# Designing a minibinder against a GNAT acetyltransferase

The target is a GNAT family acetyltransferase from Salinimicrobium marinum, and the sequence used here may represent just one of its domains.

Target sequence: MMLEVIQENLRAIRVYERIGFKISRKLKSFQGKIVPGNEKFRLEKVPFEEVIEKSSLYDEFYSWDNSGATIKRSEEIYQTFLVRNHEGRAAGYFVINPDIGYVAQLELINGPAGVVFNGLAKISPEVRLNNIYEGRTDLIDVLLKNGLVNTVNQYEMEMAV

The starting minibinder, 63 residues long: MMSEEEEKRLEELNGRFKVKLTAKNIKKWEKFMKKLAKMAEEDPDIKVVYLVIDEVLKKALKQ

Predicted structure:
């Protein structure tokens, strides 16, 4: 069994620990308006299956709601975009619910990050990313550099039955 | 079957739960829930967590 709890909620954390949950990892959430740069880009709407090899490299880091499995079950709400640089190389991709600006996945392939974020801003100029594993330090740095701010920090807690 | 007080208490704990129920672990879950029910008798915070987990397990059993 797994749960997510706000880090500052010490009362809830103590209750869950007494039940038998243990903190397994720290998760960070981000929101903001993208600060677009001058990098040229080209967007391609693609099926999620085209990015599965890249996405699968991060399977252990994705929270449940951001996992490839959840995206496949939610094809009606998620769109996948491949972002190419001016040379036609894949800079990266993102998976978004464009109606609310929720980004489930954002990953760099060749970069630079600015190309990917310029593409993202074209779809949704304001976005949010929830429950990014704290150890994704390169991704977090890129989010902060492109206009997002840290909002809510949670613990993931686990209990084996 | 939660009271208004119990619903407010659950909101304050603000936990979001995910359960993996399998044929192999059903009896382990029953044993755990008996232990948790006993703890819930003395702690109203554990009681609301018990009610949530019990509901999640009942839904998982219905498939």
């Amino acid at each position: 069994m797994m749960l997510e709890v706000i880090q500052e909620n010490l009362r809830a954390i103590r209750v869950y620990e007494r039940i038998g949950f243990k903190i397994s990892r720290k998760l960070k959430s981000f929101q903001g308006k993208i600060v677009p740069g001058n990098e040229k880009f080209r967007l391609e709407k693609v099926p999620f299956e085209e990015v599965i090899e890249k996405s699968s490299l991060y399977d252990e880091f994705y929270s449940w709601d951001n996992s490839g499995a959840t995206i496949k079950r939610s094809e009606e709400i998620y769109q996948t975009f491949l972002v190419r640089n001016h040379e036609g190389r894949a800079a990266g991709y993102f998976v978004i619910n464009p109606d609310i600006g929720y980004v489930a996945q954002l990953e760099l392939i060749n970069g630079p990050a600015g190309v990917v974020f310029n593409g993202l801003a074209k779809i949704s100029p304001e976005v949010r990313l929830n429950n990014i594993y704290e150890g994704r330090t390169d991704l977090i740095d890129v989010l902060l550099k492109n206009g997002l701010v840290n909002t809510v920090n949670q613990y993931e807690m686990e209990m084996a039955v | 079957m939660m009271s208004e007080e119990e619903e407010k208490r659950l909101e304050e704990l603000n936990g979001r739960f995910k359960v993996k129920l399998t044929a192999k672990n059903i009896k382990k879950w029953e044993k755990f829930m008996k232990k948790l029910a006993k703890m819930a008798e003395e702690d109203p915070d554990i009681k609301v967590v018990y009610l949530v987990i019990d509901e999640v397990l009942k839904k998982a059993l219905k498939q």

The site on the target includes an N-terminal strand (Met1 to Val5), a helical face (Arg11 to Ile19), Trp64 and Asp65, and the C-terminal Met159 and Val161. The binder pairs a short strand with the target's strand and surrounds it with side chains from its helices and loops. All structures and effects described here are predictions from models, and none has been checked by experiment.

Each mutant is compared with the baseline, meaning the best design up to that point. Mutations always refer to the binder.

## The binder's strand and the approach to it

The first mutant is K18F/A23P. Lys18 hydrogen-bonds backbone to backbone with target Met2 and lies against target Trp64, while Ala23, in a loop, has no lasting target contact. The pair ranks better and becomes the baseline. Phe18 keeps the strand pairing and rests against target Met2, Glu4 and Trp64; Pro23 stays off the interface. Broader coverage by the ring may help, as may a stiffer loop, but this mutant cannot separate the two.

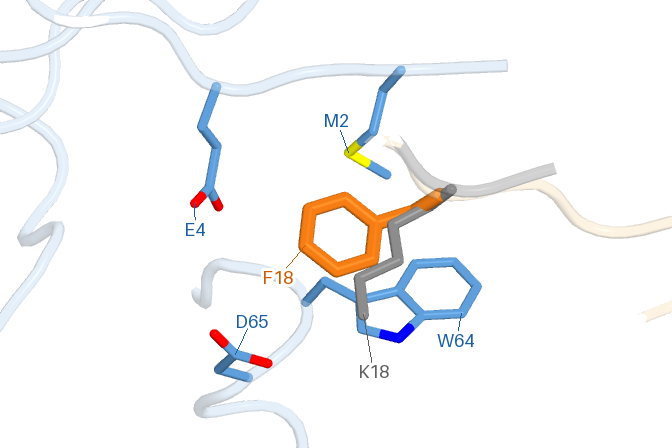
K18F with target Met2, Glu4, Trp64 and Asp65; close-ups show the old side chain in gray, the new one in orange and target residues in blue. Here and below, any dashes link polar atoms that lie close in one sampled model; the text counts only contacts that most of the models share.

E12W/L13I alters the end of the first helix and the following loop. Glu12 forms a salt bridge with target Arg11, and Leu13 touches target Arg11 and Ala12 while hydrogen-bonding through backbone to target Asn9 and Tyr16. This mutant ranks worse. Trp12 spreads over target Arg11, Ala12 and Val15, but Ile13 only touches Tyr16, its hydrogen bonds gone. Either the bulky ring or the beta-branched isoleucine could disturb this turn.

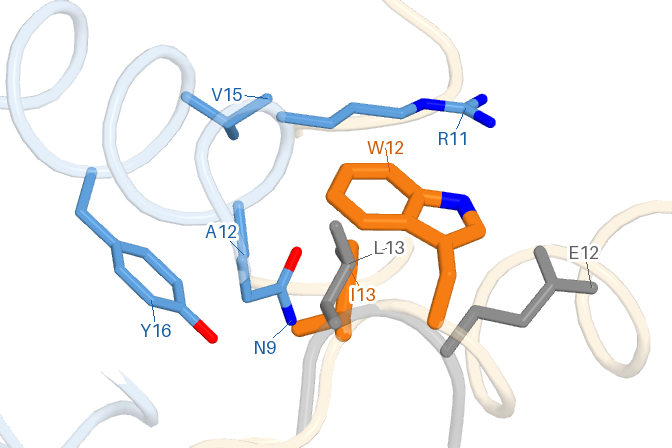
E12W and L13I near target Asn9, Arg11, Ala12, Val15 and Tyr16.

In F17L/N25W, the strand residue Phe17 starts out nestled among target Leu3, Tyr16 and Phe21, and Asn25 just grazes target Val161. The combination is predicted to be strongly deleterious. Leu17 touches target Met1 and Phe21 but loses Leu3 and Tyr16, and Trp25 finds no stable partner. An underfilled hydrophobic pocket is a plausible cause, although the tryptophan may contribute.

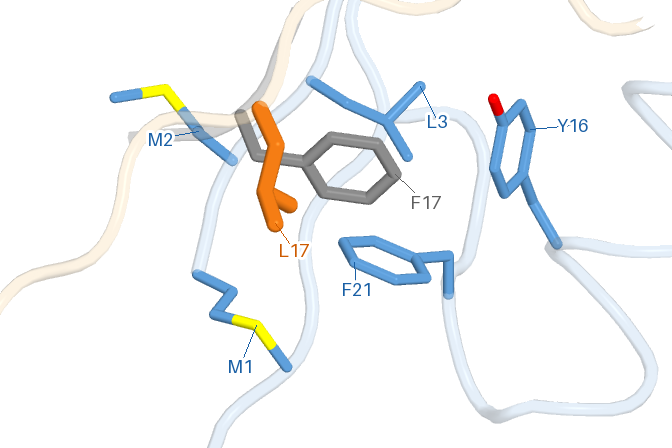
F17L among target Met1, Met2, Leu3, Tyr16 and Phe21.

## The helices along the flank

K28R replaces a lysine in the second helix that leans on target Val161. It ranks worse. Arg28 keeps that contact and adds a hydrogen bond to the valine's backbone, yet binder Trp29, Phe32 and Ile53 each lose hydrophobic contact. The new bond may not repay the disturbed packing.

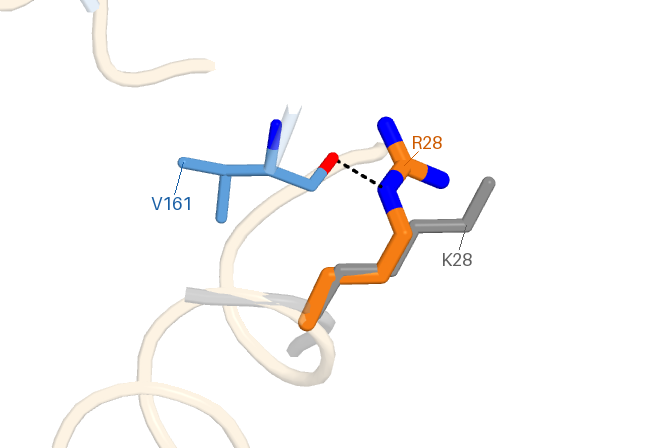
K28R beside target Val161.

Next door, W29I exchanges a tryptophan that touches target Met1, Met159 and Val161. The mutation is predicted to be beneficial and joins the baseline. Ile29 retains Met1 and Val161, and binder Phe32 now reaches target Met1, although several other contacts disappear. The smaller side chain may let the helix settle more comfortably against the target.

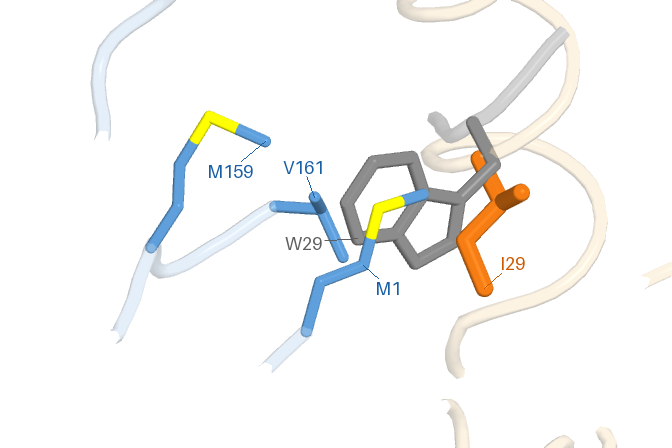
W29I with target Met1, Met159 and Val161.

D45E lengthens an acid in the third helix, where Asp45 pairs with target Arg11 and touches target Val15. The mutant ranks worse. Glu45 keeps both contacts and even bridges to target Arg18, while binder Leu13 slips away from Arg11. The contacts give no clear explanation, though a longer side chain may cost more to hold in place.

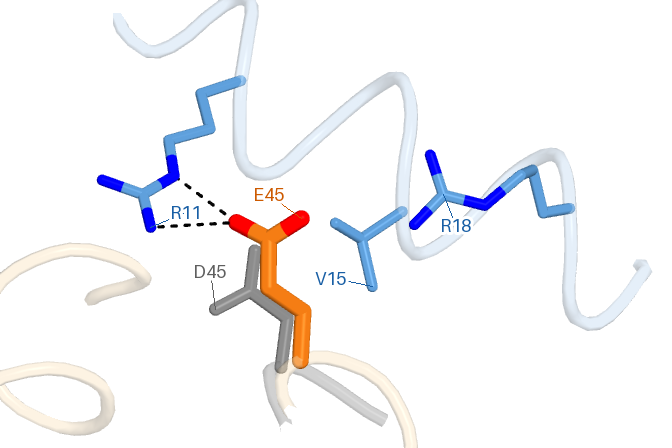
D45E with target Arg11, Val15 and Arg18.

## The two faces of the strand

F18K/K28R changes both Phe18, which covers target Met2, Glu4 and Trp64, and Lys28, next to target Val161. Together the mutations are predicted to be deleterious. Lys18 gains a salt bridge to target Asp65 but gives up side-chain contact with Met2 and Glu4, and Arg28 again bonds to the Val161 backbone. K28R was already unfavorable alone, so the lysine's share cannot be read from this pair.

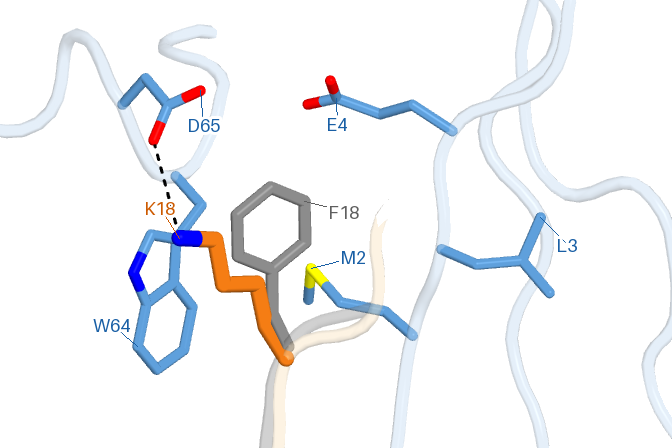
F18K with target Met2, Leu3, Glu4, Trp64 and Asp65.

F18K alone takes the ring off the same patch and leaves Lys28 in place. It ranks worse. Lys18 touches target Met2 and Trp64 and pairs with Asp65, but no longer lies against Glu4. An exposed salt bridge seems a poor substitute for a flat nonpolar surface here, which suggests that Phe18 contributed to the first mutant's gain.

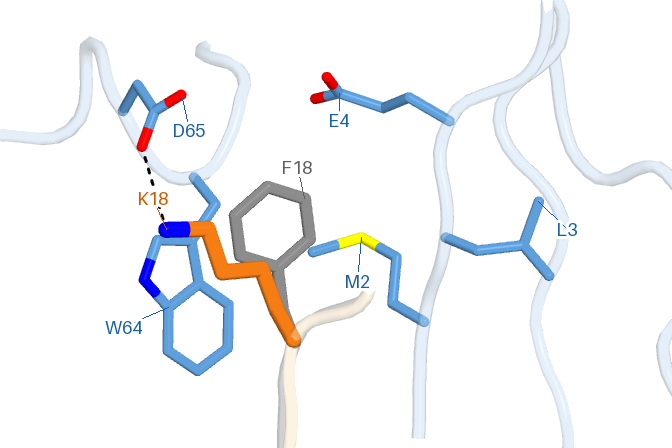
F18K as a single mutation, near target Met2, Leu3, Glu4, Trp64 and Asp65.

On the strand's other face, F17Y adds a hydroxyl to the ring that sits among target Leu3, Tyr16 and Phe21. The prediction is deleterious. Tyr17 hydrogen-bonds to target Tyr16 but loses Phe21, and binder Leu13 loses its own bond to Tyr16. Accommodating the polar tip probably shifts the ring within its pocket.

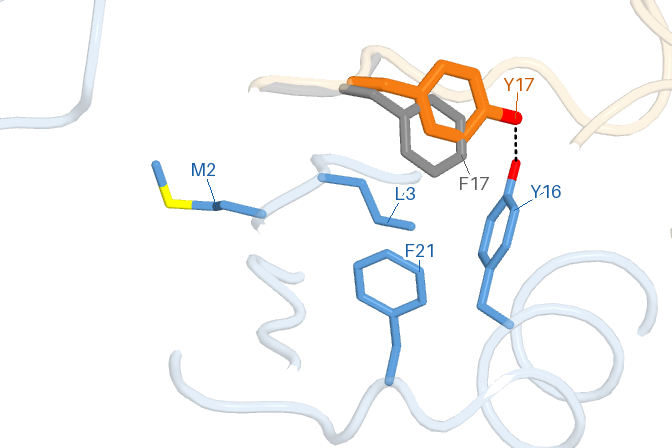
F17Y among target Met2, Leu3, Tyr16 and Phe21.

## The hydrophobic surface and its rim

L36K puts a charge in the second helix, where Leu36 rests against target Ile19. This mutant ranks far worse. Lys36 hardly reaches Ile19, and binder Phe32 loses target Met1. Although binder Tyr50 now meets Ile19, a charge that prefers water probably disrupts this hydrophobic cluster.

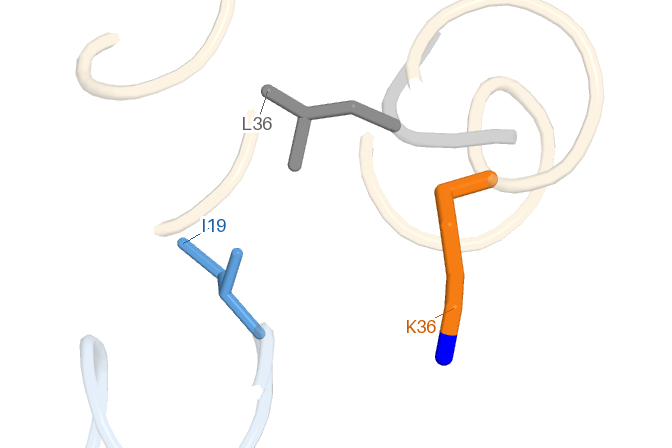
L36K beside target Ile19.

F18R/I29W replaces Phe18, over target Met2, Glu4 and Trp64, and Ile29, against target Met1 and Val161. The baseline stays, as this pair ranks worse. Arg18 keeps the backbone pairing, but its side chain touches only Trp64. Trp29 regains target Met159, while binder Phe32 trades Met1 for Val161. Both changes undo features favored earlier, so both may contribute.

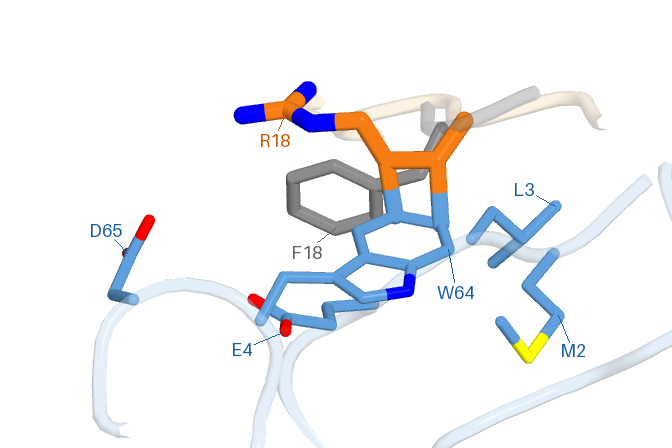
F18R with target Met2, Leu3, Glu4, Trp64 and Asp65.

E12H concerns the glutamate that pairs with target Arg11 and hydrogen-bonds through backbone to target Asn9. It ranks better and is carried forward. His12 keeps the Asn9 bond and lies against Arg11 without a salt bridge. The neighboring loop rearranges: binder Leu13 loses its hydrogen bonds but meets target Val15, and binder Asn14 bonds to Asn9. A compact ring may suit this rim, though the mixed gains and losses leave the cause uncertain.

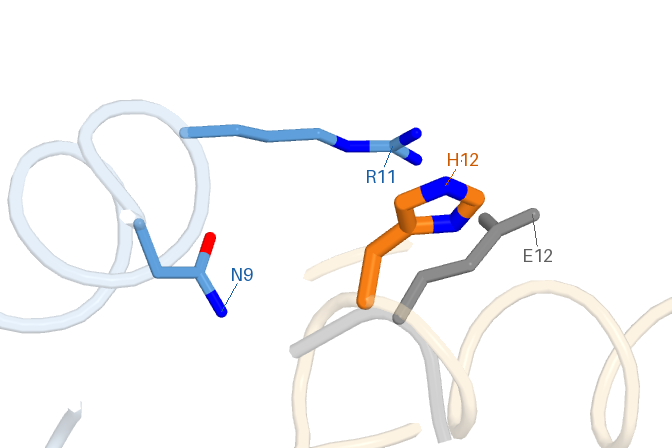
E12H with target Asn9 and Arg11.

## Along the paired strands

In R16G/K28M, the original Arg16 pairs its backbone with target Glu4 and forms a salt bridge with target Asp65, while Lys28 touches target Val161. The result is predicted to be strongly deleterious. Met28 keeps its contact and Gly16 the backbone pairing, but the salt bridge goes, along with hydrogen bonds from binder Asn14 and Gly15. Lost charge and a floppier strand are plausible causes, though the methionine's effect is unknown.

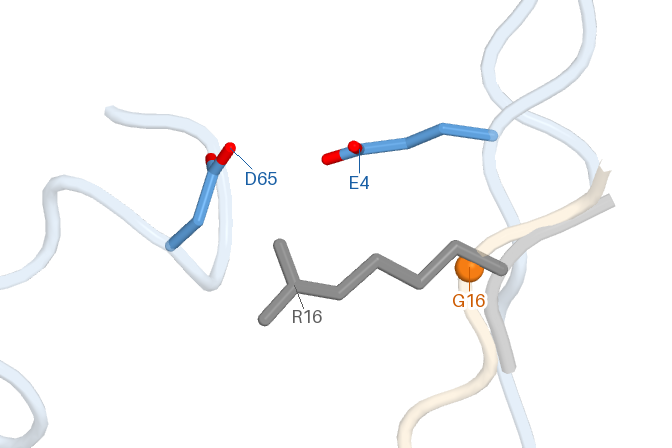
R16G near target Glu4 and Asp65.

R16V removes the same arginine from beside target Glu4 and Asp65, with no accompanying mutation. It ranks far worse. Val16 preserves the backbone pairing but cannot form the salt bridge, and binder Phe18 loses its side-chain contact with target Met2. Since valine suits strands well, the likelier explanation is the missing positive charge beside the target's acids.

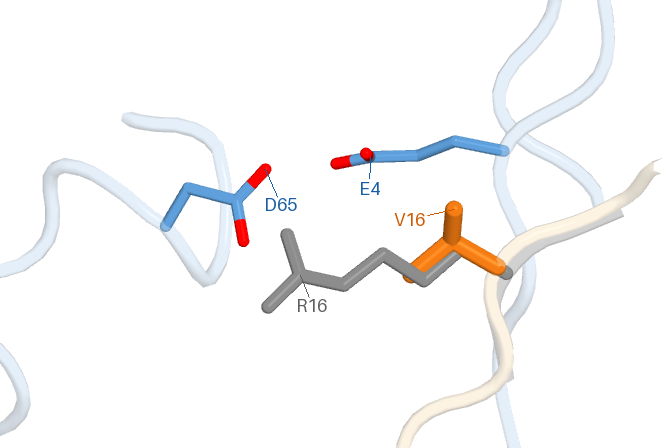
R16V near target Glu4 and Asp65.

F18Y/I29F modifies the ring over target Met2, Glu4 and Trp64 and enlarges Ile29, which in this baseline touches only target Val161. This mutant ranks far worse. Its modelled placement on the target is too unreliable to read contacts from, so the loss cannot be assigned to either mutation.

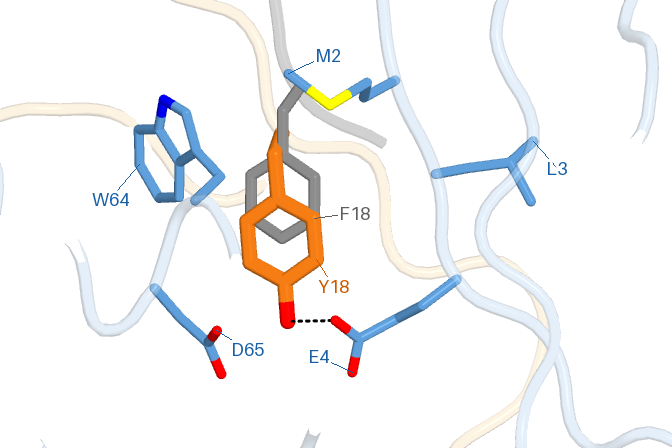
F18Y with target Met2, Leu3, Glu4, Trp64 and Asp65.

Just past the strand, V19T introduces a hydroxyl where Val19 contacts target Met1. The change is predicted to be deleterious. Thr19 only brushes target Met1 and Trp64. Threonine and valine have similar shapes, so polarity beside the nonpolar methionine is the probable cost.

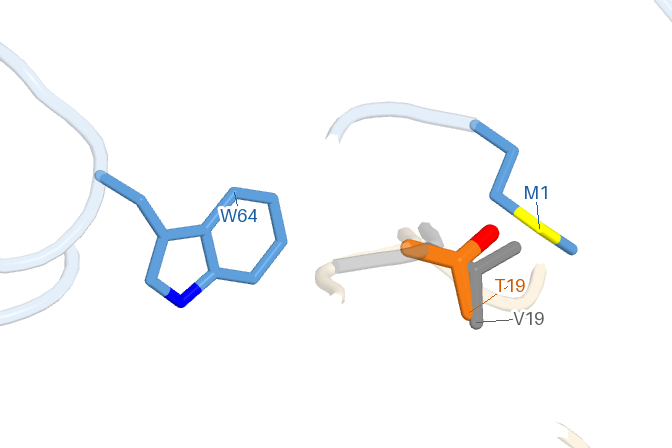
V19T with target Met1 and Trp64.

## The third helix and the Trp64 patch

D45P replaces the aspartate that meets target Arg11 and Val15. It ranks far worse. Pro45 still touches Val15 but has no charge to offer Arg11, and its constrained backbone may also alter the helix.

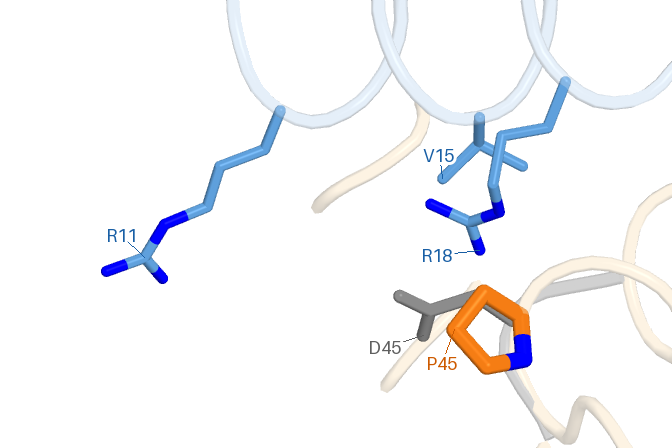
D45P with target Arg11, Val15 and Arg18.

D45K reverses the charge of the same partner of target Arg11. A strongly deleterious effect is predicted. Lys45 keeps the Val15 contact, loses the salt bridge and brings its positive charge close to target Arg18. Repulsion probably adds to the lost attraction. Taken with the glutamate and proline mutants, this points to a short acid as the preferred residue.

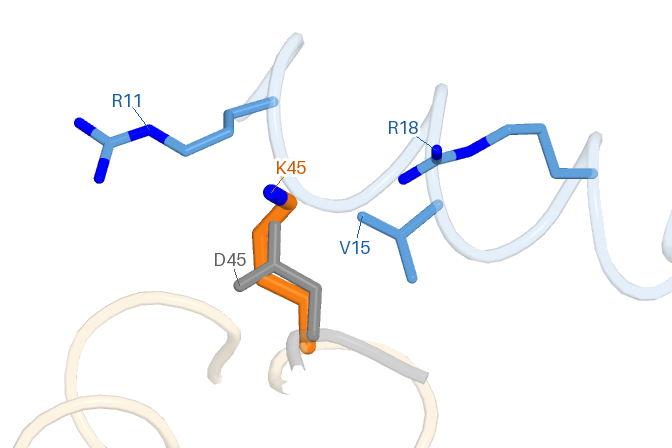
D45K with target Arg11, Val15 and Arg18.

F18L keeps a hydrophobic side chain where Phe18 covers target Met2, Glu4 and Trp64. The mutant ranks far worse. Leu18 retains the strand pairing and touches Met2 and Trp64, but not Glu4. Hydrophobicity alone appears insufficient, and the ring's flat shape and reach may matter, though the contacts do not explain so large a drop.

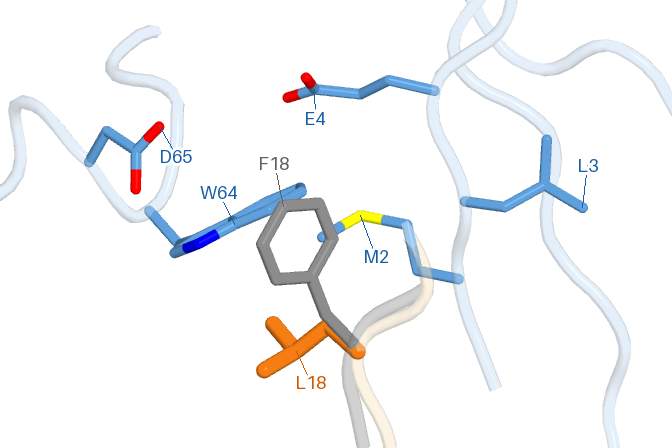
F18L with target Met2, Leu3, Glu4, Trp64 and Asp65.

## The whole interface

The best design carries E12H/K18F/A23P/W29I. It ranks far better than the starting design, and its interface is predicted with confidence.

Final sequence: MMSEEEEKRLEHLNGRFFVKLTPKNIKKIEKFMKKLAKMAEEDPDIKVVYLVIDEVLKKALKQ

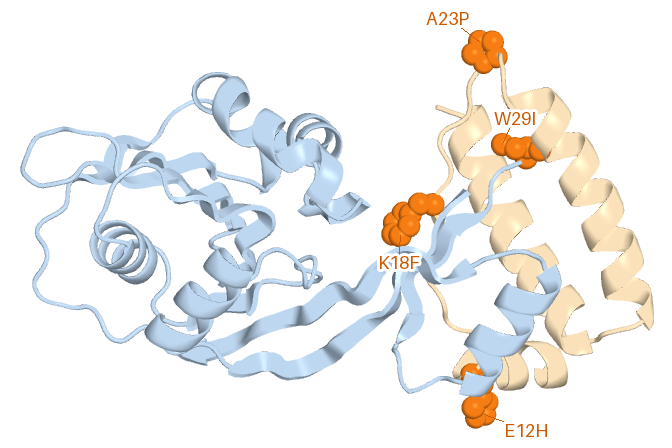
The final complex, with the target in pale blue, the binder in pale orange and side chains that differ from the start as orange spheres.

The predictions favor a binder strand paired with target Met2 and Glu4, carrying Arg16 toward target Asp65, Phe17 in the pocket of target Leu3, Tyr16 and Phe21, and Phe18 across target Met2, Glu4 and Trp64. Around it they favor nonpolar residues: binder Val19 against target Met1, Leu36 against target Ile19, and Ile29 rather than tryptophan near target Val161. At the rim, they prefer binder Asp45 and His12 facing target Arg11, and lysine over arginine at binder position 28.

They disfavor polar groups at binder positions 17, 19 and 36, loss of the charge at 16 or 45, and lysine or leucine in place of Phe18. An extra hydrogen bond or salt bridge is no guarantee of a better ranking, especially when it comes at the expense of existing packing.